# Mutating a nanobody against the FeoB G domain

The target is the FeoB-type G domain of the Fe(2+) transport protein A/Fe(2+) transporter FeoB fusion protein from Porphyromonas gingivalis. The starting design is a 117-residue nanobody with no reliably predicted position on it. All structures and binding effects described here come from computation, not from experiment.

Target sequence: VIRVALIGNPNCGKTSIFNRASGAHEHVGNYSGVTVEAKEGLFRHGDYKIEIIDLPGTYSLSPYSPEELYIRQYLSEETRPDLVLNVVDTCNLERNLYLTLQLKEMGLPVVIALNMFDEFEKKGDTFDYPALSAMLGIPMVPTVGRTGQGLPELFDTLISIHEG

Starting nanobody: QLQLVESGGGLVQAGGSLRLSCTASGSAAIMGWFRQGPGKEREFVAVISSNERLIYYVDSVKGRFTISRDNAKNTLYLQMNSLKSEDTAVYYCAAIGGLYRGDPVYWGKGTRVTVSS

Computed backbone of the complex, before any changes:
């Protein structure tokens, strides 16, 4: 079983990715005595079972709100995931990357889902994400959460990093 | 086309300090430092965005290296303290001019840092 935490800025589309990936199995839990709603799912991809949690949206991991504190505690202790799946809105990448770098600083393996990639392409802009991925040392996969495009590749990449 | 010129490399004893500079021919949304040690692949060291709200270091240099930039001079810096022999490498400046303009990563030619025991 690979334990994956799904995290990103509010409105980045991470819930859509969660719903598409997990299928019919989700529930709400109370973790470590902090009352926060989060969705959990369990599904199979390849030879692995993936346990995924859709954490509350946040712009940072600063400990100034109950949601931020909950996320930081979840990532730091006995609930520590094997990997973090960081969902970002591709149209606002620089803004979204602040959280990404904080996650990386915590020492967790991070994979970026470049979400809303279809909306980004419709703007006519171009983005050399393989170059940025190489520059930052963080794997990046284009996704469209609304349709599920890119999700098989995202989880293939996650498994590849887990296997080392 | 963005041109990048590194300087500041040299020979230094373990525990010593060096400051690297990289001057860009124009503005860049993201700039960073990479290094390639003997017989190794090029690896990431640190990155900084133009508004300096995004700063990140590889774990092996945290607390010892400080990345900074002077946007008025289009210059990137790396202050390297408490140098170790494993920091020996050619250090490369890298930059992306505009994040959403399809710009490639531009690379400098590198500056050599040798840390002796």
């Amino acid at each position: 079983v690979i334990r994956v935490a799904l995290i990103g800025n509010p409105n980045c589309g991470k819930t859509s990715i969660f719903n598409r990936a997990s299928g019919a199995h989700e529930h709400v839990g109370n973790y470590s005595g902090v009352t926060v709603e989060a969705k959990e799912g369990l599904f199979r991809h390849g030879d692995y079972k993936i346990e995924i949690i859709d954490l509350p949206g946040t712009y940072s991991l600063s400990p100034y709100s109950p949601e931020e504190l909950y996320i930081r505690q979840y990532l730091s202790e006995e609930t520590r995931p094997d990997l973090v799946l960081n969902v970002v809105d591709t149209c606002n990448l620089e803004r979204n990357l602040y959280l990404t770098l904080q996650l990386k600083e915590m020492g967790l393996p991070v994979v970026i889902a470049l979400n809303m990639f279809d909306e980004f392409e419709k703007k006519g802009d171009t983005f050399d994400y393989p170059a940025l991925s190489a520059m930052l040392g963080i794997p990046m996969v284009p996704t469209v959460g609304r349709t599920g495009q890119g999700l098989p590749e995202l989880f293939d990449t996650l498994i590849s990093i887990h296997e080392g | 086309q963005l041109q990048l010129v590194e300087s500041g490399g040299g020979l230094v004893q373990a525990g010593g300090s060096l400051r690297l500079s990289c001057t860009a021919s124009g503005s860049a949304a993201i700039m960073g430092w990479f290094r390639q040690g003997p017989g190794k692949e090029r690896e990431f060291v640190a990155v900084i965005s133009s508004n300096e709200r995004l700063i990140y270091y590889v774990d092996s240099v945290k607390g010892r290296f400080t990345i900074s930039r002077d946007n008025a001079k289009n210059t990137l810096y790396l202050q390297m303290n408490s140098l170790k022999s494993e920091d020996t490498a050619v250090y490369y400046c890298a930059a992306i001019g505009g994040l959403y303009r399809g710009d490639p990563v531009y690379w400098g030619k590198g500056t050599r840092v040798t840390v002796s025991s």

Residues are numbered sequentially along each chain, without an antibody numbering scheme. Each round makes one mutation in the current lead, the best design up to that point.

## Round 1: R53V

The binder's Arg53 lies in CDR2, the second antigen-binding loop, and has no contacts that can be trusted. With valine there, the design ranks better and becomes the current lead.

The nanobody now takes a defined position, with Val53 against the target's Glu94 and Arg95. A compact hydrophobic group probably suits the carbon stems of these side chains, whereas arginine would bring bulk and positive charge close to Arg95.

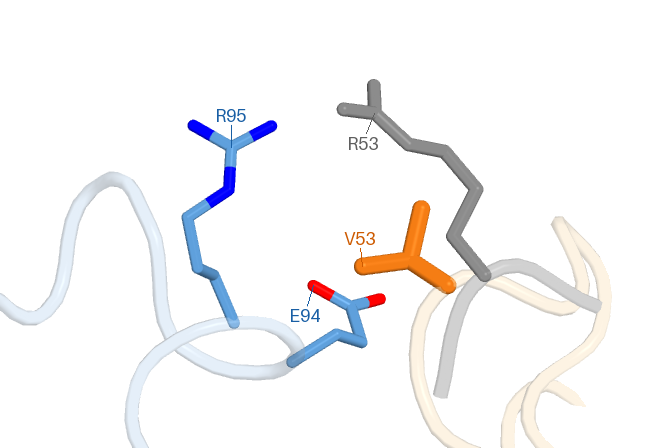
R53V beside target Glu94 and Arg95, with the earlier binder overlaid on the new pose, the old side chain gray, the new one orange and target residues blue. Here and below, any dashes link polar atoms that lie close in one sampled model; a bond that most other predictions lack is treated as absent in the text.

## Round 2: Y56N

Just past CDR2, the binder's Tyr56 rests against target Tyr98, Leu101 and Gln102, and hydrogen-bonds to Glu105 and the Leu101 backbone. Changing it to asparagine is predicted to be severely damaging, so tyrosine stays.

The complex no longer has a dependable arrangement. Asparagine can form hydrogen bonds, but is probably too short to reach the same partners.

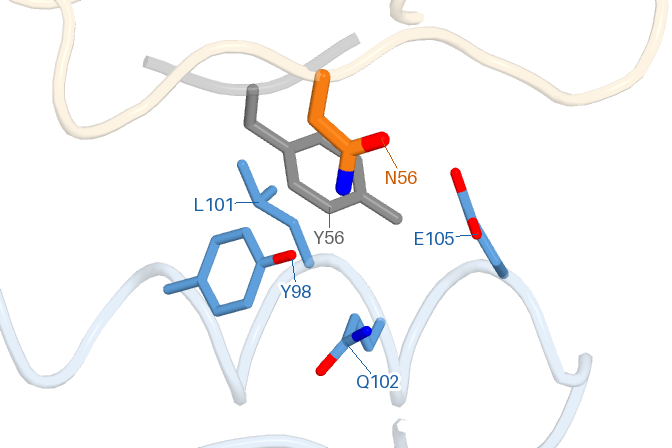
Y56N with target Tyr98, Leu101, Gln102 and Glu105.

## Round 3: G102F

Gly102, in the binder's CDR3 loop, only grazes target Asp128. Phenylalanine here probably ranks worse and is not kept.

The ring meets target Thr126, while binder Tyr56, Leu99 and Tyr100 gain packing with target Glu105, Leu93 and Asp125, respectively. These gains do not explain the result: more contact need not mean a better design.

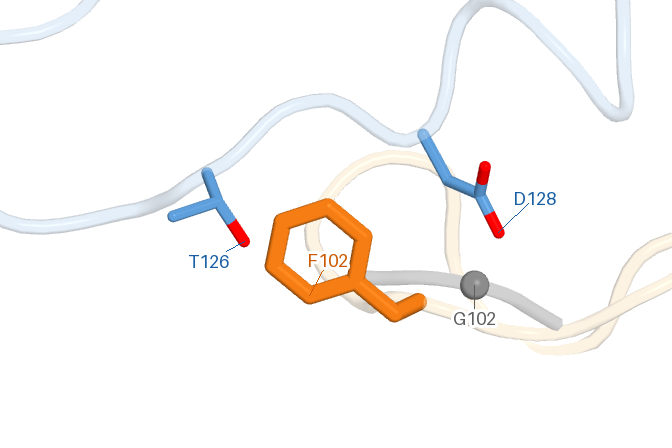
G102F with target Thr126 and Asp128.

## Round 4: L99T

Leu99 in CDR3 leans on the target's Phe127. The smaller, more polar threonine is computed to be favorable, and L99T joins R53V in the current lead.

Thr99 makes no consistent contact with the target, so the benefit may be indirect. A shorter side chain might let the loop settle more comfortably.

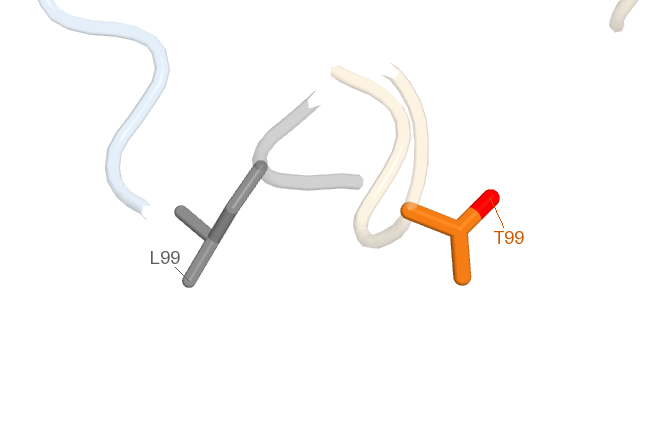
L99T, with the earlier binder overlaid on the new pose.

## Round 5: Y56W

Binder Tyr56 still lies along target Tyr98, Leu101 and Gln102, hydrogen-bonded to Glu105 and the Leu101 backbone. The tryptophan variant ranks far worse and is dropped.

Its placement on the target is uncertain. Tryptophan is aromatic too, but its larger ring system may not fit, and it lacks tyrosine's hydroxyl.

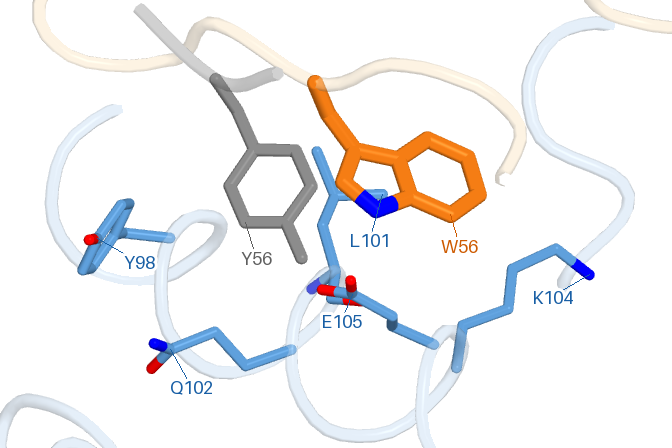
Y56W with target Tyr98, Leu101, Gln102, Lys104 and Glu105.

## Round 6: V53I

The binder's Val53, which sits against target Glu94 and Arg95, grows by one carbon to isoleucine. This is predicted to be tolerated, with no clear difference, and the current lead keeps valine.

Ile53 touches the same pair. Elsewhere, added packing with target Leu93 and Glu94 accompanies the loss of an Ala131 contact and a hydrogen bond to Asp128. Either branched hydrophobic residue appears to suit this spot.

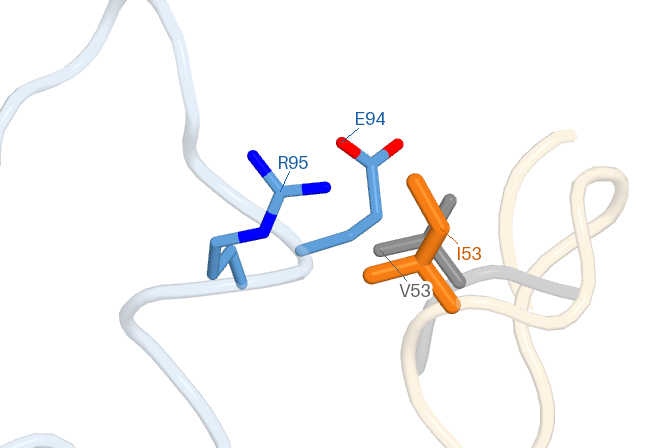
V53I with target Glu94 and Arg95.

## Round 7: I55W

Ile55, at the end of CDR2, just brushes target Tyr98. The tryptophan version is inferior by the score, so isoleucine remains.

Trp55 engages Tyr98 no more closely. Some packing appears elsewhere, but binder Val58 loses target Glu105, and binder Gly102 and Asp103 lose their backbone hydrogen bonds to target Asp128. The extra bulk may shift the nanobody while contributing little itself.

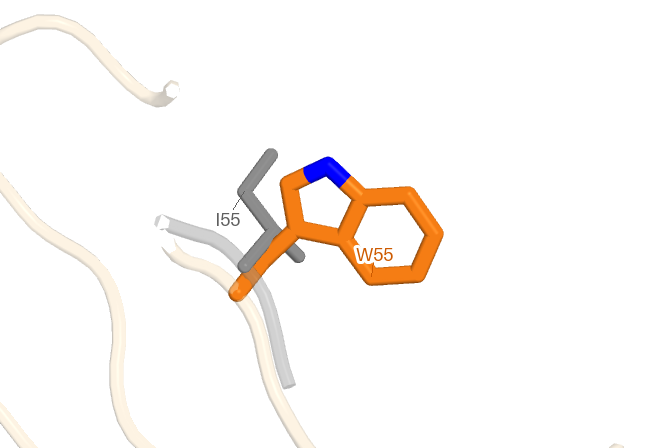
Close-up of I55W in the binder.

## Round 8: Y56K

Lysine replaces binder Tyr56, the hydrogen-bond partner of target Glu105 and Leu101 and neighbor of Tyr98 and Gln102. The mutation is computed to be highly unfavorable and is set aside.

No trustworthy pose emerges. Lysine could in principle pair with Glu105, but a flexible, charged chain is probably a poor substitute for a flat ring against this helix.

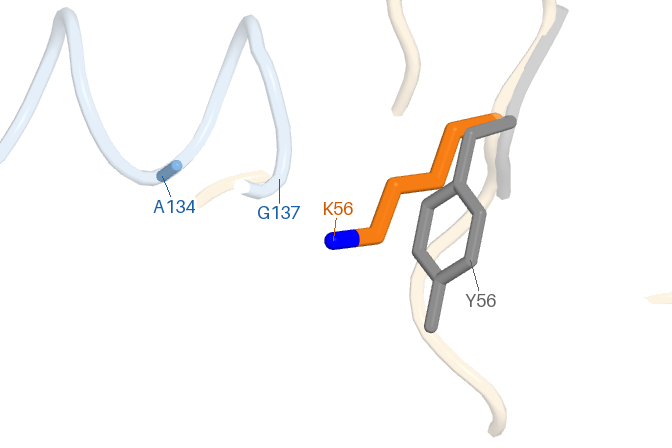
Y56K with target Ala134 and Gly137, the earlier binder overlaid on the new pose.

## Round 9: V105F

Near the end of CDR3, Val105 nestles against Ala131, Ala134 and Met135 on another target helix. Phenylalanine ranks far worse, leaving the current lead unchanged.

The nanobody cannot be placed with confidence. Valine likely fills the available space already, and a ring would push the surfaces apart.

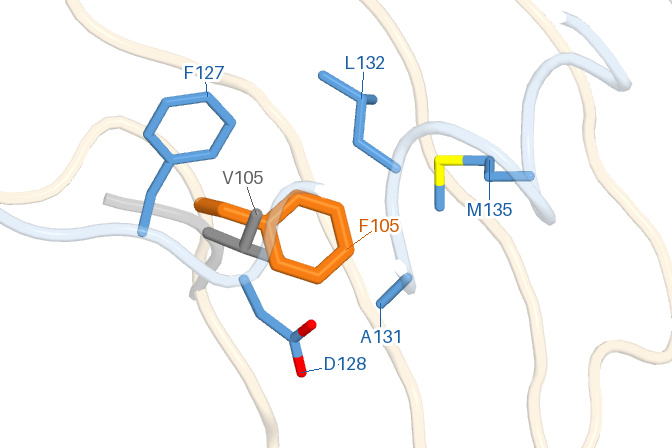
V105F with target Phe127, Asp128, Ala131, Leu132 and Met135, the earlier binder overlaid on the new pose.

## Round 10: I30Y

Ile30, in the binder's CDR1, lightly touches target Leu132 and Met135. By the score, tyrosine is greatly inferior, and isoleucine is retained.

The predicted docking becomes unreliable. Light contact need not imply spare room, and this hydrophobic patch may not accept a large ring with a polar tip.

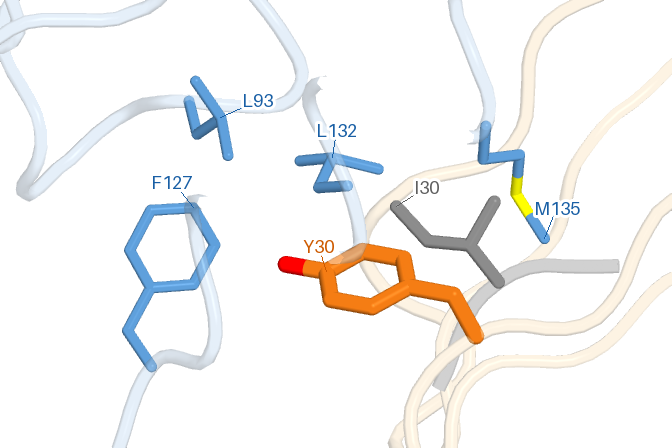
I30Y with target Leu93, Phe127, Leu132 and Met135.

## Round 11: G102H

In the current lead, Gly102 makes a backbone hydrogen bond to target Asp128. Histidine is predicted to be advantageous and is carried forward with R53V and L99T.

His102 keeps that bond, while binder Ile30 gains packing with target Leu132, and binder Ser49 with target Glu94. Histidine may steady the loop better than flexible glycine. Its polarity may also suit the surroundings better than phenylalanine, although that residue was tried before L99T was present.

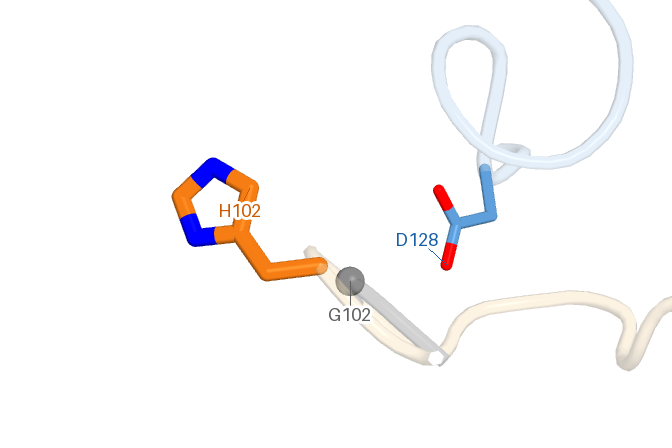
G102H with target Asp128.

## Round 12: D103L

The binder's neighboring Asp103 also makes a backbone hydrogen bond to target Asp128. Leucine in its place ranks far worse and is not adopted.

The bond survives, and binder Thr99 gains one to target Thr126. However, binder Ile30 trades target Leu132 for Met135, and binder Ser49 and Val58 lose their packing with target Glu94 and Glu105. Aspartate may help shape CDR3 in a way that a hydrophobic residue cannot.

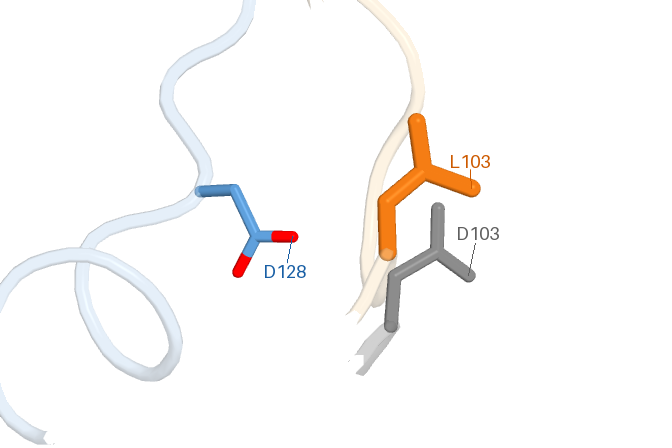
D103L with target Asp128.

## Round 13: D103Y

Binder Asp103, with its backbone bond to target Asp128, now becomes tyrosine. The change is computed to be strongly unfavorable, so aspartate stays.

This variant finds no convincing position on the target. Together with the leucine result, this suggests a need for a small polar or acidic side chain.

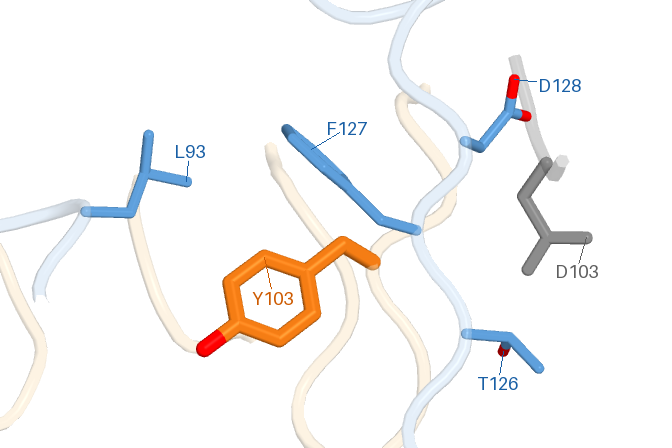
D103Y with target Leu93, Thr126, Phe127 and Asp128, the earlier binder overlaid on the new pose.

## Round 14: Y56F

Phenylalanine removes only the hydroxyl from binder Tyr56, which contacts target Tyr98, Leu101 and Gln102 and hydrogen-bonds to Glu105 and the Leu101 backbone. The mutation is predicted to be very damaging and is discarded.

Even with the ring preserved, the pose is unresolved. This points to the hydroxyl, and probably its hydrogen bonds, as central to anchoring the nanobody.

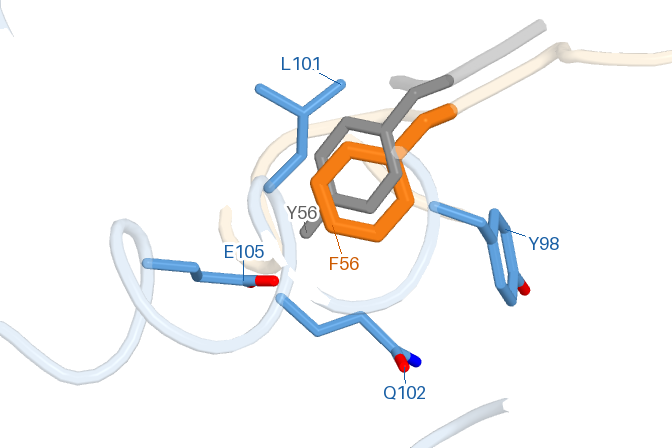
Y56F with target Tyr98, Leu101, Gln102 and Glu105.

## The resulting design

The best design in the series carries R53V, L99T and G102H. It ranks far better than the start and has a confidently predicted interface.

Final nanobody: QLQLVESGGGLVQAGGSLRLSCTASGSAAIMGWFRQGPGKEREFVAVISSNEVLIYYVDSVKGRFTISRDNAKNTLYLQMNSLKSEDTAVYYCAAIGGTYRHDPVYWGKGTRVTVSS

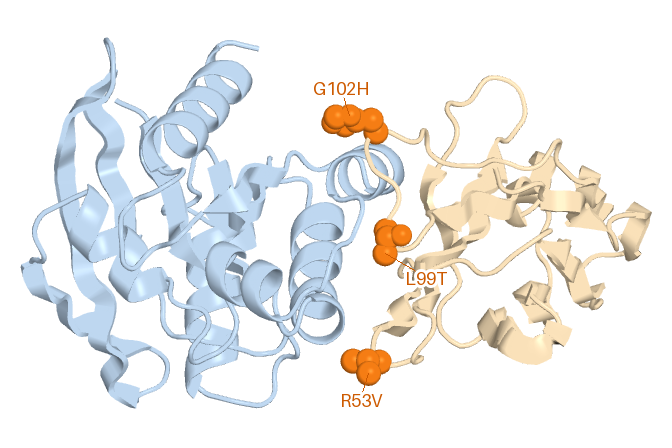
The whole final complex, with the target pale blue, the binder pale orange and side chains that differ from the start as orange spheres.

## What this target wants from a binder

Along the target helix from Glu94 to Glu105, the predictions favor tyrosine at binder position 56, supplying both ring and hydroxyl. Valine or isoleucine suits position 53, and binder Leu54 covers target Glu94, Leu97, Tyr98 and Leu101. Binder Ser49 meets Glu94, while Val58 and Asp59 meet Glu105, the aspartate forming a backbone hydrogen bond despite the like charges.

The target patch of Ala131, Leu132, Ala134 and Met135 takes the binder's hydrophobic Ile30, Phe34, Ile96 and Val105. Target Asp128 holds CDR3 through backbone hydrogen bonds, with histidine favored at binder position 102 and aspartate at 103. At position 99, threonine is preferred to leucine despite making less contact.

The predictions argue against replacing binder Tyr56, placing large aromatic residues at positions 30, 55 or 105, or making position 103 bulky and hydrophobic.